How does a binder grip a surface where acidic side chains, histidines and hydrophobic groups lie side by side? Covering a polar group strips away its water, a cost that new interactions must repay. That is the problem posed by this site on a bacterial DinB family protein, and our binder is a nanobody. All structures and binding outcomes here come from computational prediction, not from measurement.

Target: MSPDYLHDPESNTIGALLGHIAAVEVAYQVDTFEGRGLTPRERQEWGALLDLGERARREIRGRPVAYYLHLLKDVRQKTLGEFAKRDDDWLYEKTPFWGGQPANNYFKWFHVFEDEINHRGQIRWLCKRLPG

Starting nanobody: QVQLVETGGGLVQAGGSLRLSCATSGFTFGEFLVGWYRQAPGKERELVASINMFGYADYADSVKGRFTISRDNAKNTISLEMNSLKPDDTAVYYCNIRSLFDDRDNNWGQGTQVTVSS

The two are predicted to dock like this:
Amino acid sequence: MSPDYLHDPESNTIGALLGHIAAVEVAYQVDTFEGRGLTPRERQEWGALLDLGERARREIRGRPVAYYLHLLKDVRQKTLGEFAKRDDDWLYEKTPFWGGQPANNYFKWFHVFEDEINHRGQIRWLCKRLPG
Amino acid sequence: QVQLVETGGGLVQAGGSLRLSCATSGFTFGEFLVGWYRQAPGKERELVASINMFGYADYADSVKGRFTISRDNAKNTISLEMNSLKPDDTAVYYCNIRSLFDDRDNNWGQGTQVTVSS
Repeated sequence: MSPDYLHDPESNTIGALLGHIAAVEVAYQVDTFEGRGLTPRERQEWGALLDLGERARREIRGRPVAYYLHLLKDVRQKTLGEFAKRDDDWLYEKTPFWGGQPANNYFKWFHVFEDEINHRGQIRWLCKRLPG
Repeated sequence: QVQLVETGGGLVQAGGSLRLSCATSGFTFGEFLVGWYRQAPGKERELVASINMFGYADYADSVKGRFTISRDNAKNTISLEMNSLKPDDTAVYYCNIRSLFDDRDNNWGQGTQVTVSS
């Protein structure tokens, strides 16, 4: 499997999509568990993966599939550990979301889950179209 | 599909300033990346500045320190403040909004011309 395969000039690679799933989860970890945005260093680390598109096509390459799978596993293990510390009341706590509208943690984490499902479908489509 | 209208282009002297604005047809749930791109004659379209749903901005090296992207979700507008303009900034400028579910960069406005004279 080639995670750097670019199907066409405006698409995302499999590696970028795998990393993106992890990066979105990290962004919501810091938002919902720590009540903050990413630091400048964290934005340098995760920004291309968060944004996808031209920045990701330029910056996200040269890594094996195992790198992305390990990244996904580590990020999810942290998420599950943090969930274990919280009860259902936390799910209904509201904090600012896009455009300043309040959203609770249930909605925010449903959005994270929704993003992963969507991109998993895109990755499976690309996998069936790899050369060779 | 979001409708995109760019405004604020025009002719300006080198060293001058312009503020581009991109009005959307409304706030759409799932917006993930908003970007300003430009295309000069005979060149490929290039990303100039972007801002994501968390407010994290990124800039091309050629404009860093001179351009500022901002997003006003209450007004459904995205702005690009351009200072210290150079003749090399002459291009058609496009805004683009890519939702969380997009698999490619393919939703473009008509663009606005920026011309910087010496």

Numbering runs sequentially along each chain, without an antibody scheme. Every change is made in the nanobody, and each variant is compared with the baseline, the best design so far.

## Variant 1: E31D

Problem: Is E31D, in CDR1, beneficial, detrimental or neutral?

Solution: Neutral, by prediction, so it is not kept. E31 only grazes target W98. The shorter aspartate hydrogen-bonds to target H111 but sits near the like charge of target D115, and the gain and cost may cancel.

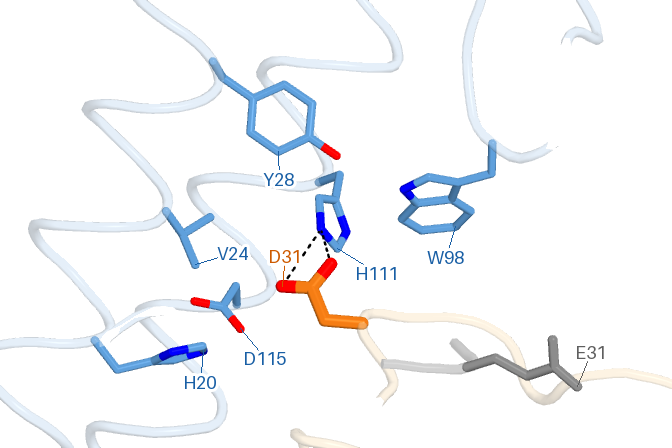
E31D (old side chain gray, new orange) near target W98, H111 and D115 (blue), with the old binder overlaid on the new pose. Here and below, any dashes link polar atoms that lie close in one sampled model; the text counts only contacts that most of the models share.

## Variant 2: N52F

Problem: How does N52F, in CDR2, compare with the baseline?

Solution: It is predicted to perform far worse. N52 hydrogen-bonds to target D51, which a phenyl ring cannot do. The variant has no reliable pose, so we can only infer that a bulky, nonpolar group suits this carboxylate poorly.

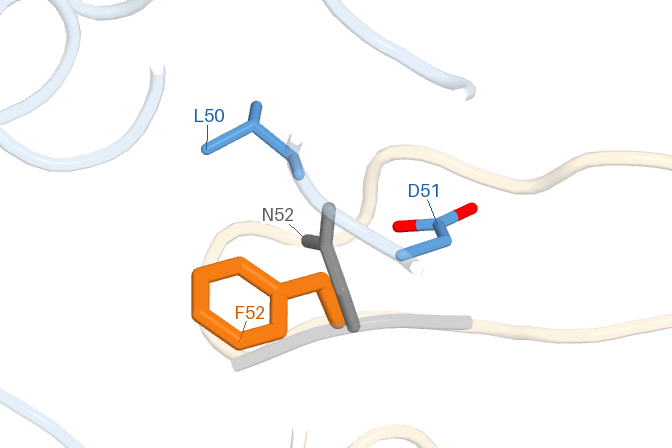
N52F overlaid on the earlier pose, beside target L50 and D51.

## Variant 3: F29I, D103G, R104E

Problem: What do F29I in CDR1 and D103G and R104E in CDR3 together mean for binding?

Solution: Greatly reduced predicted binding, with no dependable pose. In the baseline, F29 rests against target W98 and F107, D103 meets target Q122, and R104 forms a salt bridge with target D8 while touching E10. Reversing the charge beside those acids is a plausible culprit, but no change is isolated.

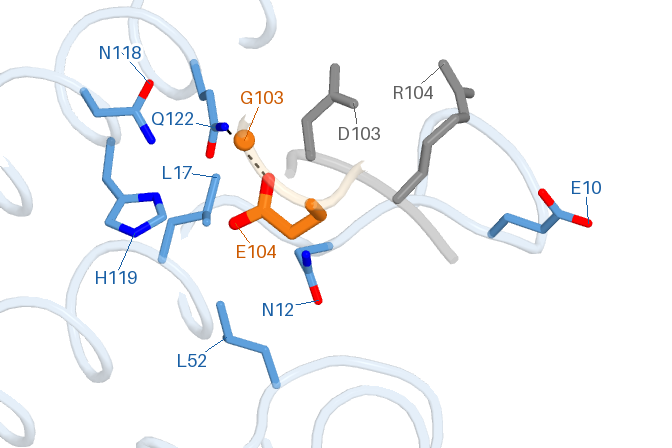
R104E and D103G, with target E10, N12 and Q122.

## Variant 4: L33Y

Problem: How does L33Y, in CDR1, change affinity?

Solution: It probably lowers it. Leucine and tyrosine both lie against target D51, so the contacts offer no explanation. The larger ring may simply fit less well.

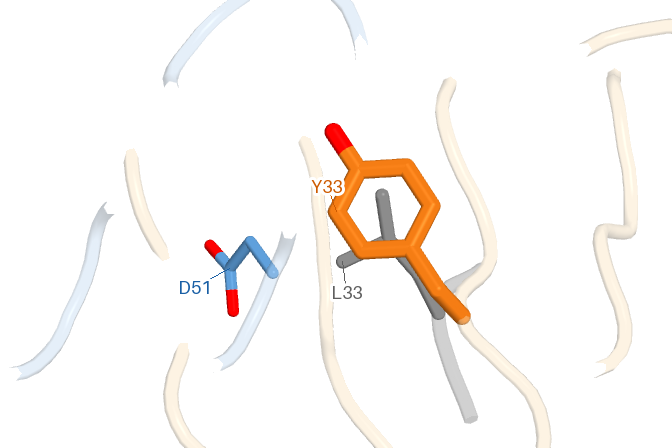
L33Y beside target D51.

## Variant 5: M53A

Problem: Does M53A, in CDR2, impair binding?

Solution: Yes, in the prediction it does. Alanine still reaches target W98, but a methyl group presumably covers less of the indole than a long, flexible methionine can. Elsewhere, binder F101 loses contact with target E114.

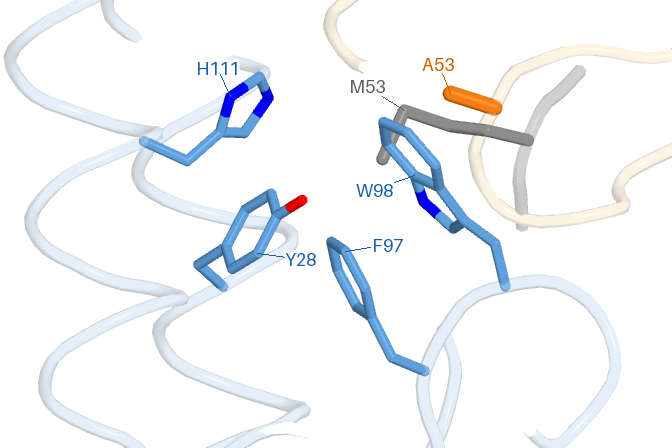
M53A near target Y28, F97 and W98.

## Variant 6: F101N

Problem: Which label fits F101N, in CDR3: beneficial, detrimental or neutral?

Solution: Beneficial, as modelled, and it becomes the baseline. F101 lies against target E114 and N118, its backbone hydrogen-bonded to Q122. N101 keeps that bond and adds a backbone bond to target N118. A small amide may let the loop settle better against this polar helix. The gain comes even though binder R98, R104 and D105 lose their contacts with target L52, E10 and R57, respectively.

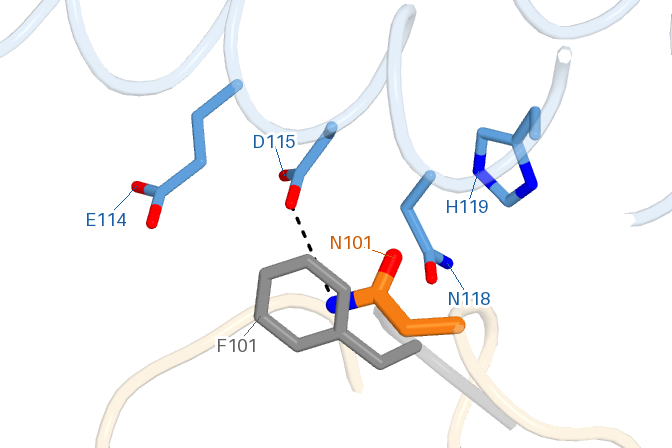
F101N beside target E114, D115, N118 and H119.

## Variant 7: Y56F, L100I, N101F

Problem: How does the combination of Y56F in CDR2 with L100I and N101F in CDR3 measure up?

Solution: It is expected to fall far below the baseline. F56 keeps tyrosine's packing against target L38, R43 and L50, but loses the hydrogen bond to the L38 backbone. I100 presses against target D51 and L52, which L100 only brushes. F101 trades backbone bonds to target N118 and Q122 for one to N12.

Binder D102 also approaches the like charge of target E10, and binder D58 loses its salt bridge to target R55. A rearranged CDR3 may be responsible, though we cannot apportion blame.

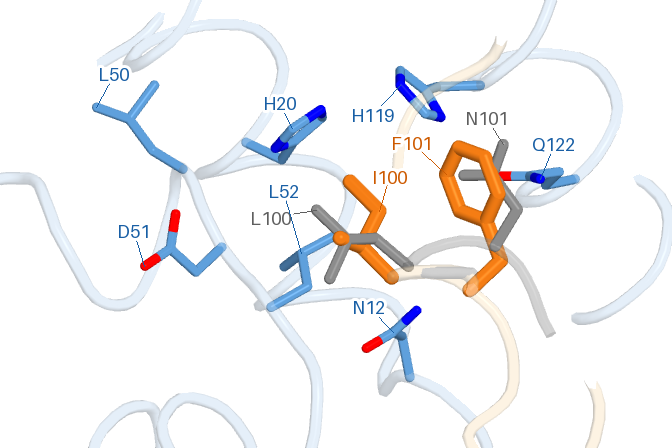
N101F and L100I near target N12, D51, L52 and Q122, with the old binder overlaid on the new pose.

## Variant 8: F27L

Problem: What is the consequence of F27L, in CDR1?

Solution: Predicted binding is essentially unaltered, and the baseline stays. Neither side chain makes lasting contact with the target, which probably explains the tolerance.

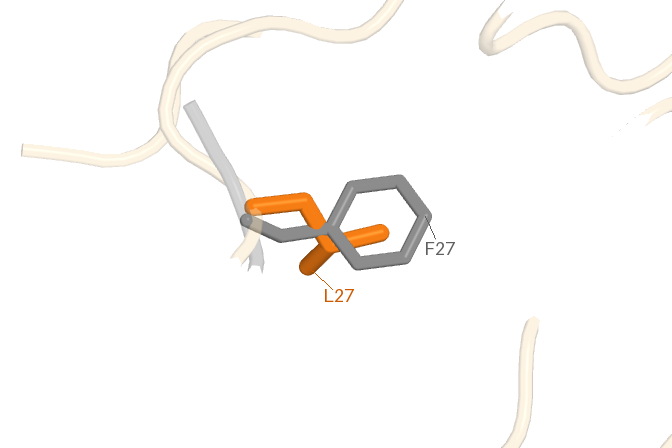
F27L, with no target residue close enough to draw.

## Variant 9: Y56V

Problem: What does Y56V, in CDR2, do to affinity?

Solution: It probably leaves it about the same, and is not kept. Valine retains the contact with target R43 but gives up those with L38 and L50, including the hydrogen bond. New contacts may compensate: the binder's L100 backbone bonds to target N12, and its R104 forms a salt bridge with target E10. The missing hydroxyl alone thus seems unlikely to explain variant 7.

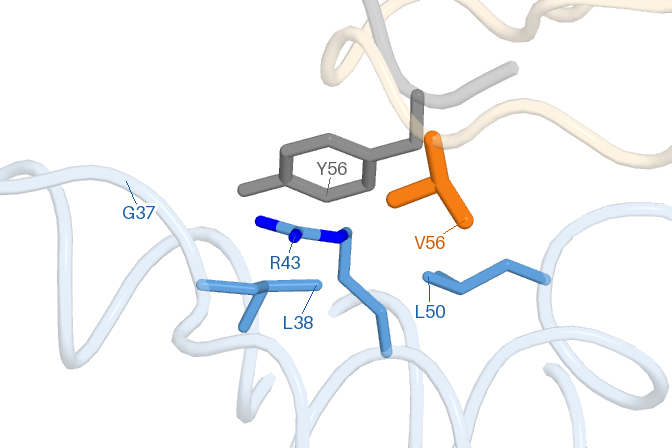
Y56V beside target L38, R43 and L50.

## Variant 10: E31R, D103N, R104G

Problem: Do E31R in CDR1 and D103N and R104G in CDR3 impair binding?

Solution: Yes, severely by prediction, and no trustworthy pose emerges. In this baseline, E31 hydrogen-bonds to target H20 and lies against D115, while D103 skims the target loop from E10 to N12. Arginine at 31 might seem a good partner for D115, yet the combination loses. As in variant 3, the side chain that pairs with target D8, binder R104, is gone, which is suggestive but not proof.

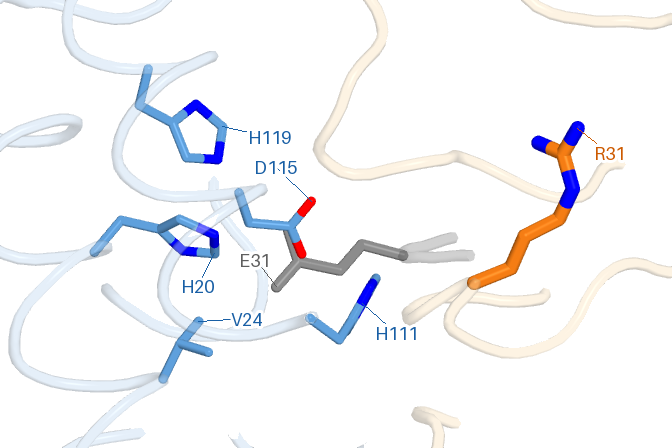
E31R near target H20, H111 and D115.

## Variant 11: E31D, L33V, D102N

Problem: Taken together, are E31D and L33V in CDR1 and D102N in CDR3 beneficial, detrimental or neutral?

Solution: Beneficial, according to the prediction, and all three enter the baseline. D31 exchanges glutamate's hydrogen bond to target H20 for one to H111 and rests against W98, still close to D115. V33 keeps the contact with target D51 using less bulk. N102, like the aspartate before it, hardly reaches target Q122, but it removes a negative charge near an acidic site.

Binder L100 now nestles against target D51, and binder D103 hydrogen-bonds to the backbone of target N12. E31D alone was neutral in the starting design, so the other changes or the combination may be responsible.

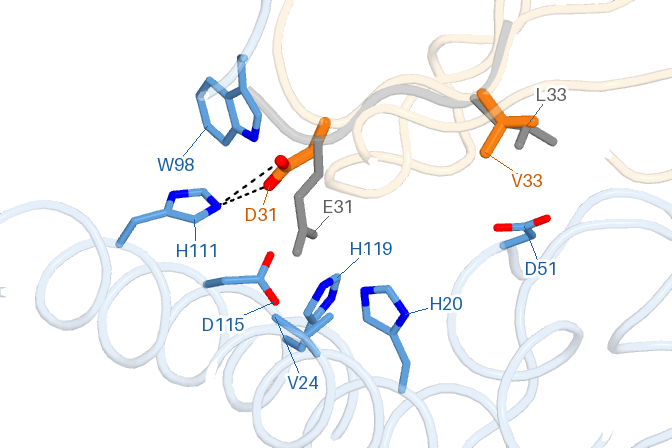
E31D and L33V, with target H20, D51, W98, H111 and D115.

## Variant 12: V33I, N101F, D103A

Problem: How does V33I in CDR1, joined by N101F and D103A in CDR3, compare with the baseline?

Solution: It probably underperforms. I33 still touches target D51. F101 keeps the backbone bonds to target N118 and Q122, but sets its ring against D115 and N118. Alanine cannot make D103's hydrogen bond to target N12. That lost bond or the ring's polar surroundings could contribute; the variant does not separate them.

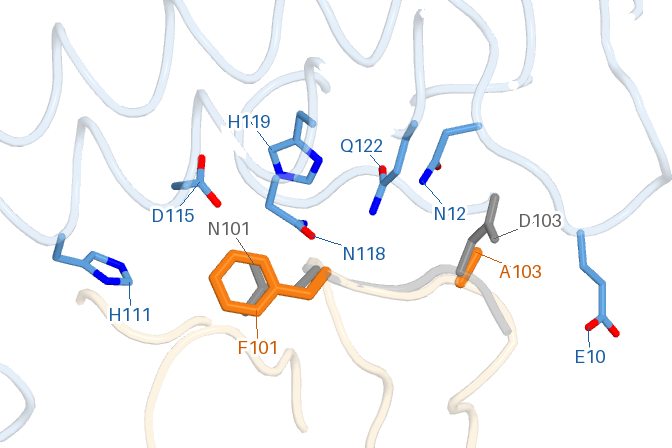
N101F and D103A, with target N12, D115, N118 and Q122.

## Variant 13: F54P, D58E, N101D

Problem: What follows for binding from F54P and D58E in CDR2 together with N101D in CDR3?

Solution: A large predicted reduction, with a shifted pose. Proline scarcely reaches target A27 and Y28, against which F54 packs. E58 loses aspartate's salt bridge to target R55. D101 hydrogen-bonds to target N118 but no longer to Q122, and brings negative charge toward an acidic helix. Any of these could matter.

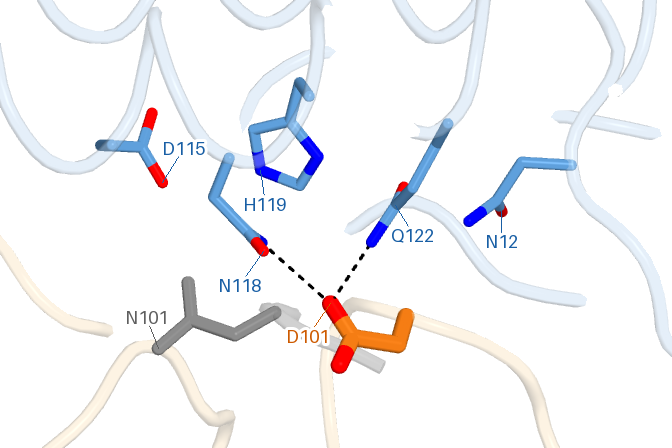
N101D near target D115, N118 and Q122.

## Variant 14: L100R

Problem: How does L100R, in CDR3, affect affinity?

Solution: It probably lowers it sharply. L100 sits against target H20, D51 and L52. Arginine keeps H20 and D51 and hydrogen-bonds to the backbone of target L50, but loses L52, while binder D31 loses its bond to target H111. Despite the neighboring acid, this spot appears to favor a compact hydrophobic group over a long, charged one.

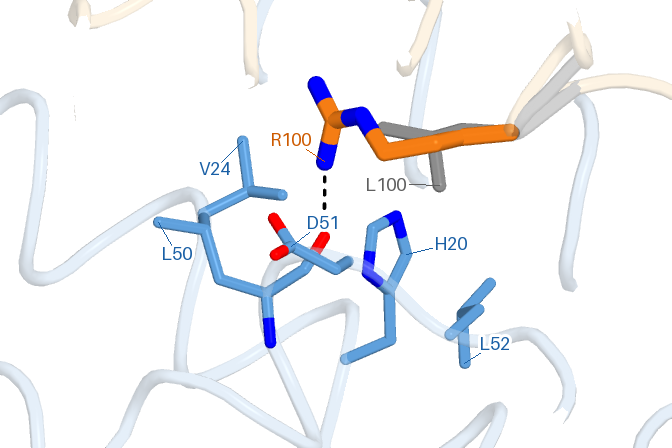
L100R among target H20, L50, D51 and L52.

## Variant 15: D103I

Problem: Does D103I, in CDR3, impair binding?

Solution: Yes, binding is predicted to weaken. Isoleucine leans on target Q122 but cannot replace the hydrogen bond to the target's N12 backbone. Binder L100 also loses contact with target H20 and D51, suggesting that D103 helps position the loop.

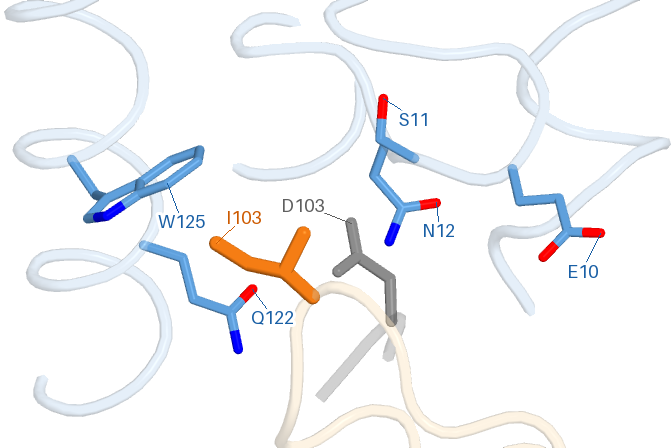
D103I near target E10, N12 and Q122.

## Variant 16: R98E

Problem: Should we call R98E, in CDR3, beneficial, detrimental or neutral?

Solution: Strongly detrimental, in the prediction. R98 donates a hydrogen bond to the backbone of target D51. Glutamate cannot, and instead lies against target G53, bringing negative charge toward D51 and E54. The pose shifts: binder L100 loses target H20 and D51, and binder N101 loses its backbone bond to target N118. R98 therefore seems to anchor the loop.

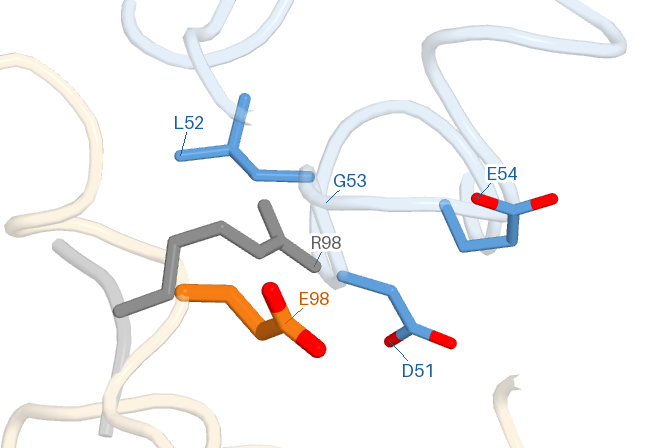
R98E beside target D51, L52, G53 and E54, with the old binder overlaid on the new pose.

## What the target asks of a binder

The best design is variant 11, carrying E31D, L33V, F101N and D102N. It is predicted to bind far better than the start, with a confidently modelled interface.

Final nanobody: QVQLVETGGGLVQAGGSLRLSCATSGFTFGDFVVGWYRQAPGKERELVASINMFGYADYADSVKGRFTISRDNAKNTISLEMNSLKPDDTAVYYCNIRSLNNDRDNNWGQGTQVTVSS

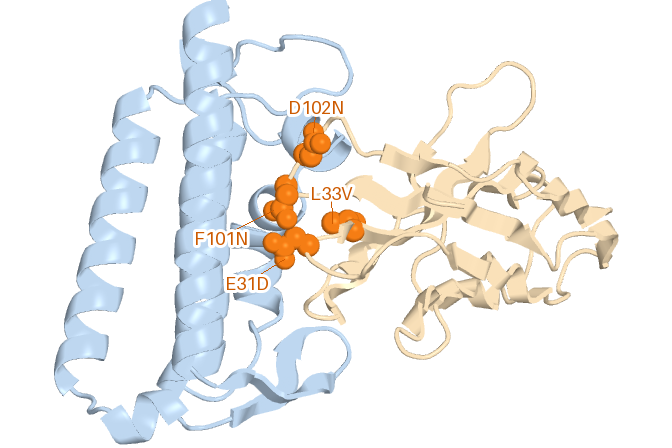
The final complex, with the target pale blue, the binder pale orange and side chains that differ from the start as orange spheres.

Around target D51, the predictions favor hydrogen-bond donors at binder N52 and R98, with modest aliphatic side chains at V33 and L100. Near target W98, they favor the long hydrophobic M53, with binder D31 alongside bonding to target H111. Along CDR3 they favor a small neutral amide at N101, whose backbone meets target N118 and Q122, and aspartate at 103, facing target N12.

With less certainty, since they were changed only in combinations, they favor binder F54 against target A27 and Y28, binder D58 paired with target R55, and binder R104 paired with target D8. Binder positions 27 and 56 tolerate a smaller hydrophobic residue.

The predictions argue against aromatic rings at binder positions 33, 52 and 101, alanine at 53, negative charge at 98, arginine at 100 and isoleucine at 103.